How a small helical binder meets an RNI-like protein

The surface in question belongs to an RNI-like protein from the fungal family Glomeraceae, and the binder covers a patch where a lysine- and histidine-rich helix lies near strand residues and a few exposed loops. The binder is a minibinder of 80 residues. Every structure and every outcome described here is computed; nothing has been measured at the bench.

Target sequence: MKIICEKQKSLFGTKPFYYLNVTHLEIPRYWQLSDKKIKHITHLFPNIIHLNLNDSMGFSDKTLNRIAESYPNLKYLNLGFNYRRVDDTGLITDKGLYAIANSCYKLEYLDISFRIEFSEESICNIIHSCLKLQALHIQGCRITYKTIRETRLYLKLKYFGITRGWDRSNYS

Starting binder sequence: SEDEEWKDVAAFARELMQPYLKSLYDKGTYTQAEADAISADIDSLYAQAQAVLANNRLSSAEKKGQVLELLQEMLARVEQ

Co-folded model of the target and the binder:
């Protein structure tokens, strides 16, 4: 777990006071990260630009919608896993990813690796909407050659994670 | 209710800050004496947030504002 914040000094009358503005939050491997807990995060930390939930679970499309609503300036989003998984919950769907694409268009980094919930169509919508992407990790996602072609047409990635032999350490 | 929601938010803030403090101690950011003092400060600020939420003389808006200030102080103690 990692937190990065900027001290904000606010003057009201003659009294200075500090306001901590959390911009980076990392909560990896949190097994019971419910939609309610994500709602609390948005109340505590309204100005996040870097959100890493790698290997975390328990949330639904409600969380993706809330991220889209709360963090339109998001630059970094990791919702991916480091391992193959089966999802039969139906909690996360293309609707959540469309919400991210439509609101978080400043994204520079997206990891949805092993998120088999997402269709190729929703992944391509990210590619068309998030034109500032420098890193896209979609290892284990349901894609075809179409995704590779669309990526080359619309994006100039520094890092493109699409196969098991291409882990994040090779791209830094 | 709104007061119950902020009780849950305060509890979750404590649930985040104690493991975060432990991670900073494990990395060598704090001595054990410093980490113990900060841990006690987290629990004290949490108890103060619960007292604010139980204060019948405060409106829900006043409770929210004071709880947020206490939770900001909780983060400040961990980030000192």
């Amino acid at each position: 777990m990692k937190i990065i914040c900027e001290k904000q000094k606010s003057l009201f009358g003659t009294k200075p006071f500090y306001y901590l503005n959390v911009t980076h939050l990392e909560i990896p491997r949190y097994w019971q990260l419910s939609d309610k807990k994500i709602k609390h995060i948005t109340h505590l930390f309204p100005n996040i630009i870097h959100l890493n939930l790698n290997d975390s679970m328990g949330f639904s499309d409600k969380t993706l919608n809330r991220i889209a609503e709360s963090y339109p300036n998001l630059k970094y989003l990791n919702l991916g896993f480091n391992y193959r998984r089966v999802d039969d919950t139906g909690l996360i769907t293309d609707k959540g990813l469309y919400a991210i694409a439509n609101s978080c268009y400043k994204l520079e980094y997206l990891d949805i690796s092993f998120r088999i919930e997402f269709s190729e169509e929703s992944i391509c919508n990210i590619i068309h909407s998030c034109l500032k992407l420098q890193a896209l990790h979609i290892q284990g996602c349901r894609i075809t050659y179409k995704t590779i072609r669309e990526t080359r047409l619309y994006l100039k990635l520094k890092y493109f994670g699409i196969t098991r032999g291409w882990d994040r350490s090779n791209y830094s | 209710s709104e007061d119950e929601e902020w009780k849950d938010v305060a509890a979750f803030a404590r649930e985040l800050m104690q493991p975060y403090l432990k991670s900073l101690y494990d990395k060598g950011t704090y001595t054990q004496a410093e980490a113990d003092a900060i841990s006690a400060d987290i629990d004290s600020l949490y108890a103060q947030a619960q007292a604010v939420l139980a204060n019948n003389r405060l409106s829900s808006a006043e409770k929210k504002g004071q709880v947020l200030e206490l939770l900001q102080e909780m983060l400040a103690r961990v980030e000192q």

On the target, the helix offers K36, K37, K39, H40, I41, H43 and L44, the strands offer K2, I3, C5, Y19 and L20, and the loops add M1, Y30 and F45. Two binder helices cover this patch. In helix 1, E5, D8 and E15 pair with lysines, W6, V9, F12 and A13 pack along the target helix, and L16 and Y20 reach M1 and the strand residues. In helix 3, Q72 hydrogen-bonds to the backbone of L20, L75 packs on L20, and E79 lies against C5.

What happens when the acid near the end of helix 3 loses its charge but keeps its size, as in E79Q? Result: the change is predicted to boost binding, and it joins the running best. E79 only packs on the target's C5. Q79 keeps that contact and adds a hydrogen bond to the backbone of I3, which probably accounts for the gain.

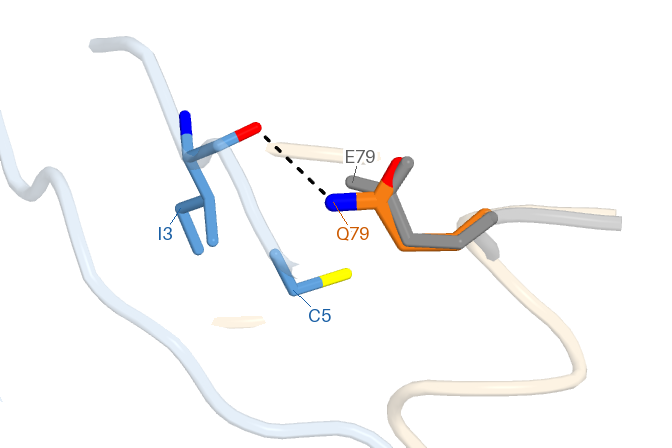
Close-up of E79Q, with the old side chain in gray, the new one in orange and target residues I3 and C5 in blue. Dashes in these pictures mark polar contacts in a single prediction; the text follows the consensus of the predictions, so the two can differ.

Now take helix 1, where W6 packs on H43 and V9 on H40 and L44. What if W6N and V9Y are made together? Result: this variant is inferior by the score and is set aside. N6 has no steady contact with the target. Y9 keeps H40 and gains H43, including a hydrogen bond, but gives up L44. Perhaps the new polar contact does not repay the lost packing, though the pair cannot say which change costs more.

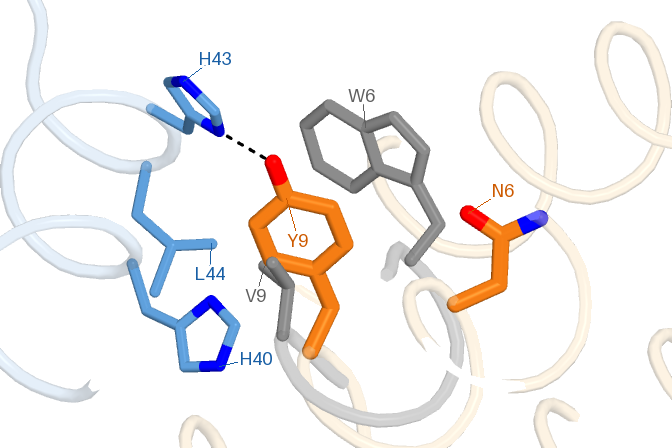
Close-up of V9Y and W6N beside target residues H40, H43 and L44.

Can a greasy side chain of similar length replace the glutamine in the middle of helix 3? The variant is Q72M. Result: it is predicted to be harmful, so Q72 stays. The hydrogen bond to the backbone of L20 disappears, and M72 makes only light contact with L20, L44 and F45. L75 gains packing on I3, evidently not enough. The likely reason is that methionine is a poor substitute for a polar hydrogen-bonding group.

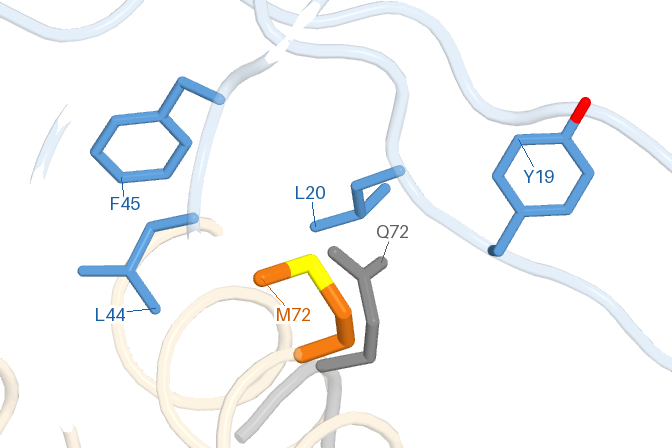
Close-up of Q72M beside target residues Y19, L20, L44 and F45.

How much does one methylene group matter? E5D shortens an acid that bridges to K39 and packs on H43, while L68V trims a helix 3 residue lying lightly against H43. Result: the pair is predicted to be deleterious and is not kept. D5 has only faint contact with K39 and H40, and V68 has none that lasts. W6 also loses H43, and L71 loses L44. The shorter acid may simply reach less well, but the two changes are not separated.

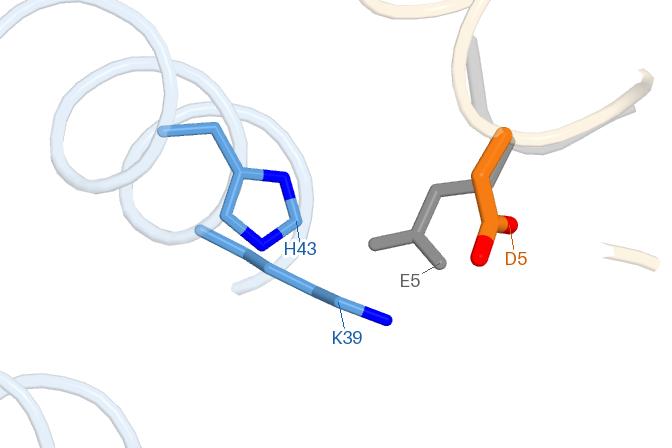
Close-up of E5D beside target residues K39 and H43.

What if a proline enters helix 3 at L68P, together with Q72L? Result: the variant is far inferior by the score, and the running best stands. P68 makes no steady contact, and L72 trades the hydrogen bond to L20 for weak touches on L20, L44 and F45. W6 loses H43 and Q79 loses C5. Proline commonly disrupts helices, which could explain losses beyond its own position, but Q72L may contribute too.

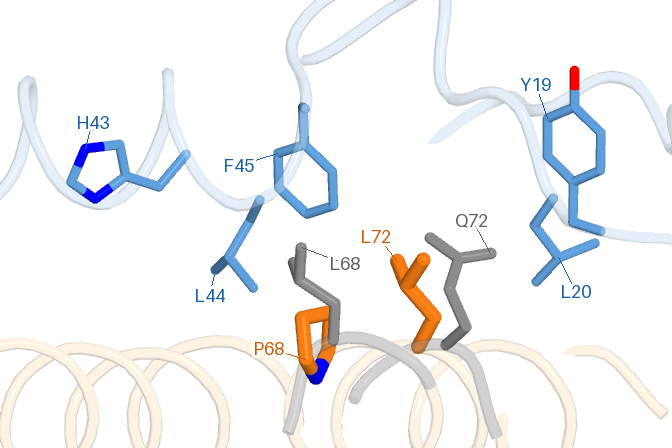
Close-up of Q72L and L68P beside target residues Y19, L20, H43, L44 and F45.

Suppose the aromatic ring moves from one helix to the other: Y20L in helix 1, L75F in helix 3. Does the interface tolerate it? Result: binding is predicted to diminish greatly, and neither change is carried forward. L20 of the binder still packs on I3 but loses M1 and the hydrogen bond to the backbone of I3, since leucine has no hydroxyl. F75 leaves the target's L20 for L44 and F45. Contacts from D8, L71 and Q79 are lost as well, and the damage cannot be divided between the two.

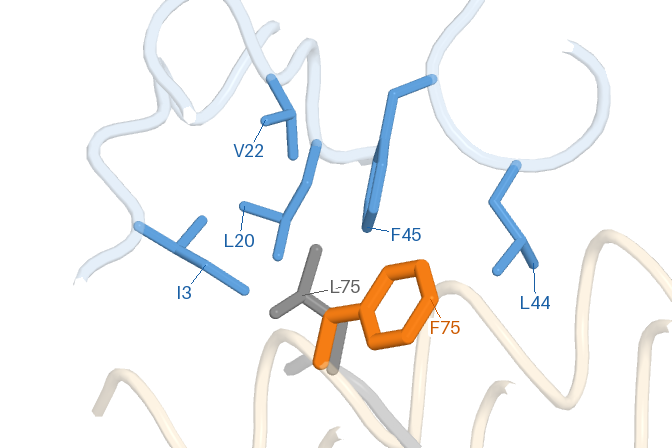
Close-up of L75F beside target residues I3, L20, V22, L44 and F45.

P19, late in helix 1, has no steady contact, and neither does N56, out in a loop. What do P19R and N56D do together? Result: they are predicted to be strongly beneficial, and both enter the running best. R19 packs on M1 and Y30, while D56 still touches nothing steadily. L75 gains I3, and Q79 loses C5. The long arginine reaching an unused part of the surface is the plausible source of the gain, but N56D has not been tested apart from it.

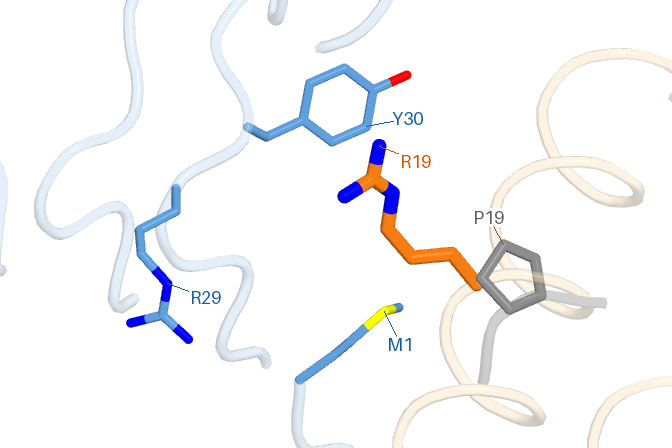
Close-up of P19R beside target residues M1, R29 and Y30.

Helix 3 now has two glutamines bonded to target backbone, Q72 at L20 and Q79 at I3. What if both are shortened, as Q72N and Q79N? Result: the pair is predicted to be neutral, and the running best is left as it was. N72 finds another hydrogen bond, to the backbone of Y19, and packs on Y18; N79 packs on F17. L75 gains F17 and Y19 but loses C5. It seems that a shifted set of contacts can offset the old one while a polar group remains at 72.

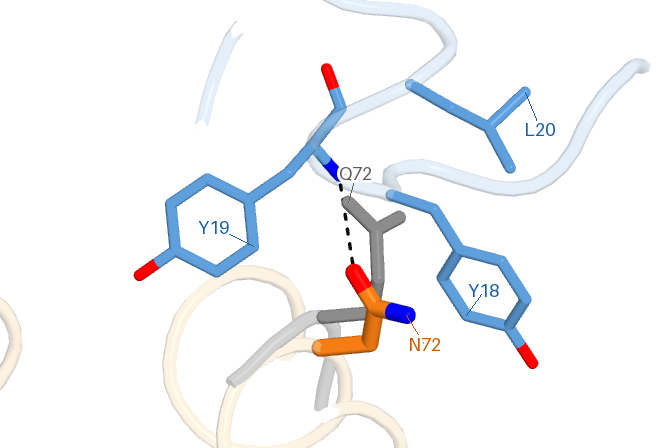
Close-up of Q72N beside target residues Y18, Y19 and L20.

And if the same two glutamines become greasy instead, Q72L with Q79M? Result: this variant is predicted to be harmful and goes no further. L72 only grazes L20 and L44, and M79 packs on C5. Both hydrogen bonds to the target's backbone are gone, and the new side chains offer no polar group that would readily restore them. That loss probably outweighs the packing.

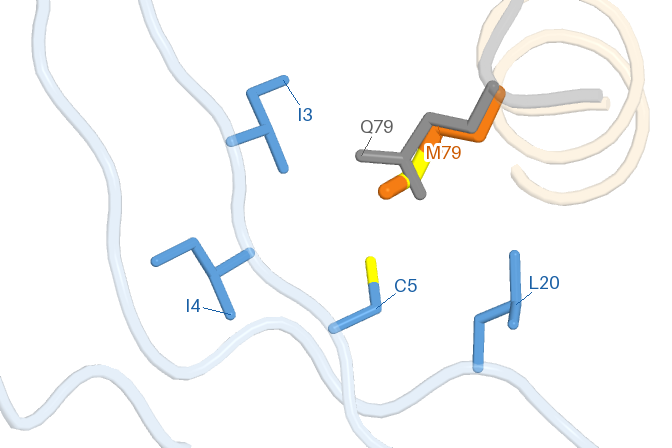
Close-up of Q79M beside target residues I3, I4, C5 and L20.

Back in helix 1, E15 hydrogen-bonds to Y30, and S23 bonds to the backbone of M1 and packs on it. Would larger, less polar side chains, E15W and S23M, do better? Result: they are inferior by the score, and the earlier residues remain. W15 packs on M1 and Y30, and M23 on I3, but both hydrogen bonds are lost. The binder also sits differently on the target, so a contact-by-contact account is unsafe.

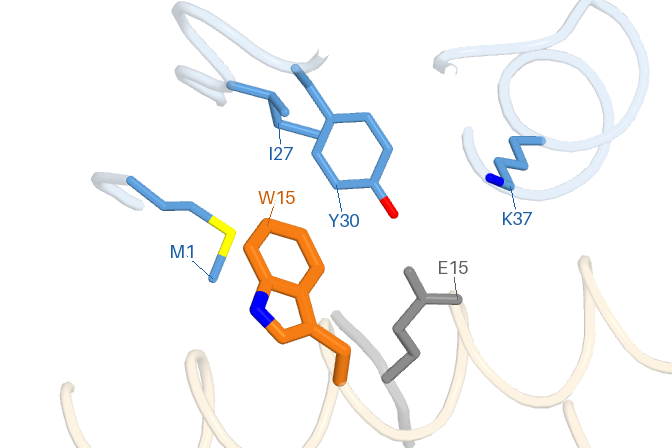
Close-up of E15W beside target residues M1, I27, Y30 and K37.

What if W6N returns, this time with L75I? Result: the pair is predicted to be harmless, giving about the same binding, and is not adopted. N6 again has no steady contact, and I75 keeps L20 but drops I3 and C5. Against that, L68 gains L44 and L71 gains F45, while A13 loses L44. These gains may balance the losses, though the contacts do not prove it.

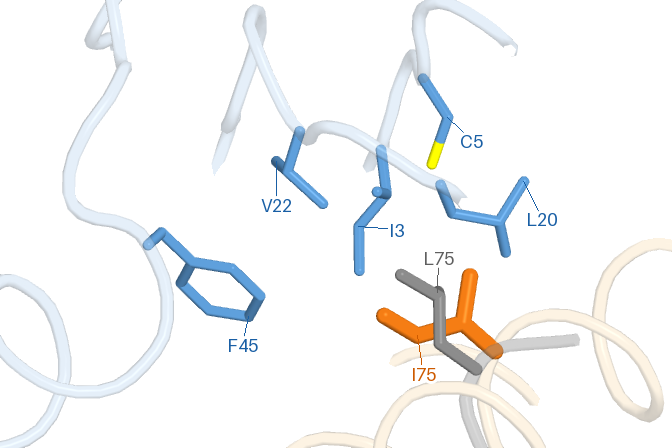
Close-up of L75I beside target residues I3, C5, L20, V22 and F45.

V9 packs on H40 and L44. Does a larger ring there, V9F, improve the fit? Result: alone, this change is predicted to be severely deleterious, so valine stays. F9 touches the same two residues, but its neighbors shift: F12 loses H40 and L44 and gains Y30, and A13 loses L44. E5 gains H40 and E15 packs on Y30. The extra bulk probably crowds a close-packed spot.

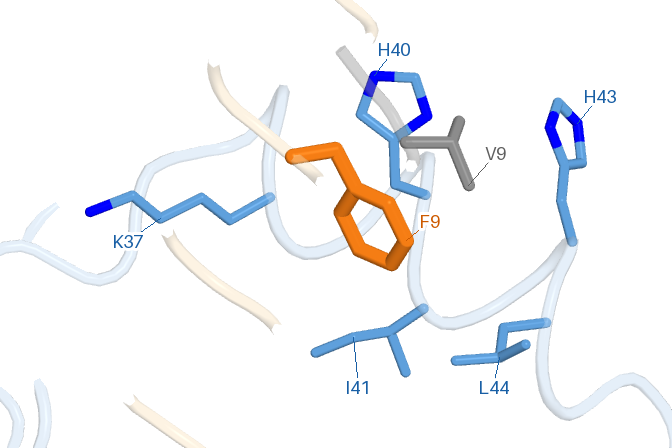
Close-up of V9F beside target residues K37, H40, I41, H43 and L44.

What follows from reversing the charge at position 19 and removing the ring beside it, R19E with Y20M? Result: the variant is far inferior by the score and is rejected. E19 has only slight contact with M1 and loses Y30. M20 keeps I3 but loses M1, K2 and the hydrogen bond to the backbone of I3. E15, S23 and L75 lose contacts too. Less reach and a missing hydroxyl are reasonable suspects, with no way to rank them.

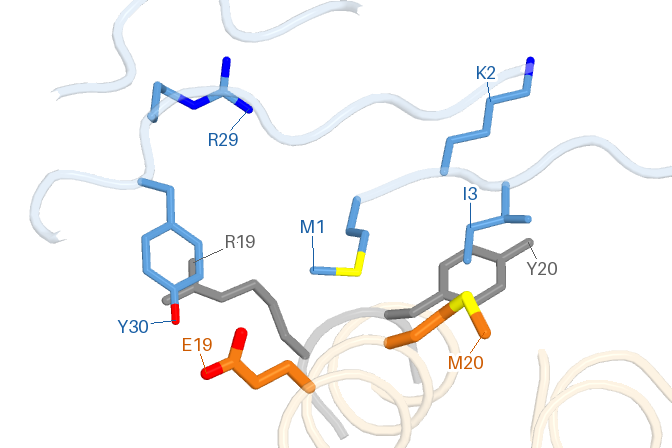
Close-up of Y20M and R19E beside target residues M1, K2, I3, R29 and Y30.

Two leucines anchor the greasy contacts: L16 on M1 and F45, L75 on I3, C5 and L20. What if they become L16Q and L75M? Result: binding is predicted to fall sharply, and both leucines stay. The model does not place this variant reliably on the target, so its contacts cannot explain the drop. A polar group in a greasy spot is one possible cause, no more.

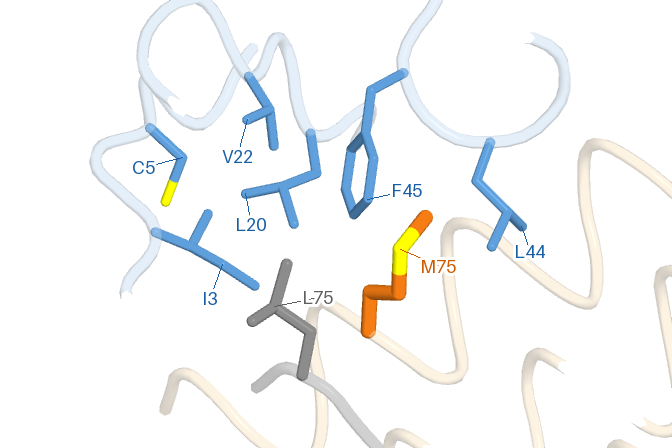
Close-up of L75M beside target residues I3, C5, L20, V22, L44 and F45.

Finally, L71 packs on L44, while E73 makes no steady contact. What do L71F and E73K do together? Result: the pair is predicted to be helpful, and both changes are carried forward. F71 keeps L44 and adds F45, and L68 gains L44. K73 still has no steady contact. The larger aromatic surface offers a sensible reason for the gain, though E73K has not been tested separately.

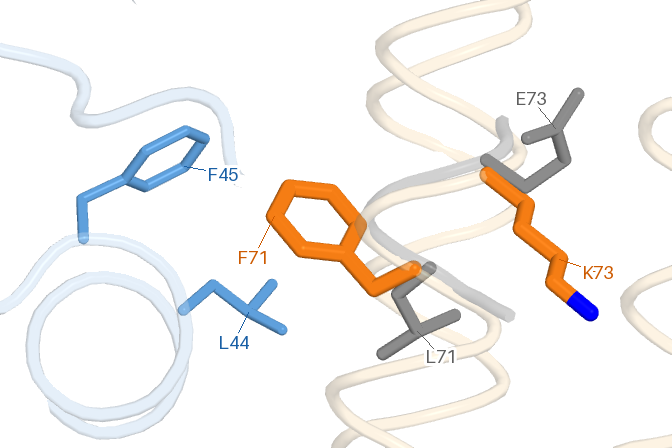
Close-up of L71F and E73K beside target residues L44 and F45.

The overall best is therefore the starting design with E79Q, P19R, N56D, L71F and E73K, and it is predicted to bind far better than the start.

Final binder sequence: SEDEEWKDVAAFARELMQRYLKSLYDKGTYTQAEADAISADIDSLYAQAQAVLANDRLSSAEKKGQVLELFQKMLARVQQ

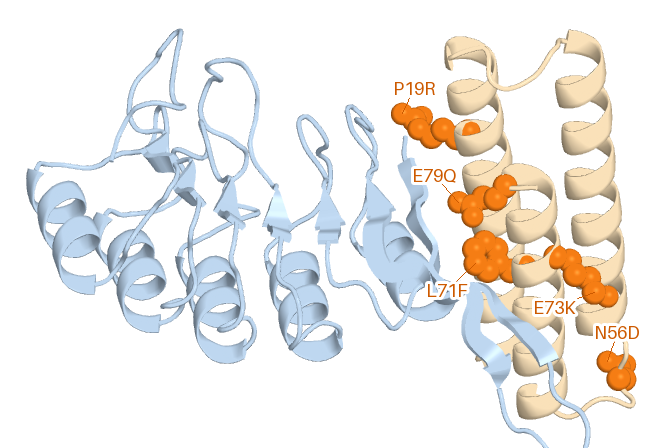
The whole final complex, with the target in pale blue, the binder in pale orange and the side chains that differ from the start as orange spheres.

What does this target want from a binder? Along its lysine-rich helix, the predictions favor acids at 5 and 8, facing K39 and K36, with compact V9 packed between H40 and L44. Phenylalanine at 9 fares badly alone, and tyrosine does no better in a pair. W6 packs on H43, but its value is unsettled: losing it accompanies one worse result and one neutral one.

Near M1, I3 and Y30, the predictions favor a long, basic R19 and a tyrosine at 20 that combines a ring with a hydrogen bond. Leucine and methionine at 20 both appear in much weaker pairs. L16 is best left greasy, with the caution that its only replacement was tested alongside another.

On helix 3, position 72 wants a polar side chain that can bond to strand backbone: glutamine serves, asparagine is tolerated in a pair, and methionine alone is worse. Q79 improves on glutamate by itself. L75 suits the patch around I3, C5 and L20; isoleucine is tolerated in a pair, while phenylalanine and methionine appear in poor ones. A broad aromatic at 71 looks favorable against L44 and F45. Avoid proline at 68, extra bulk at 9, and greasy replacements for the glutamine at 72.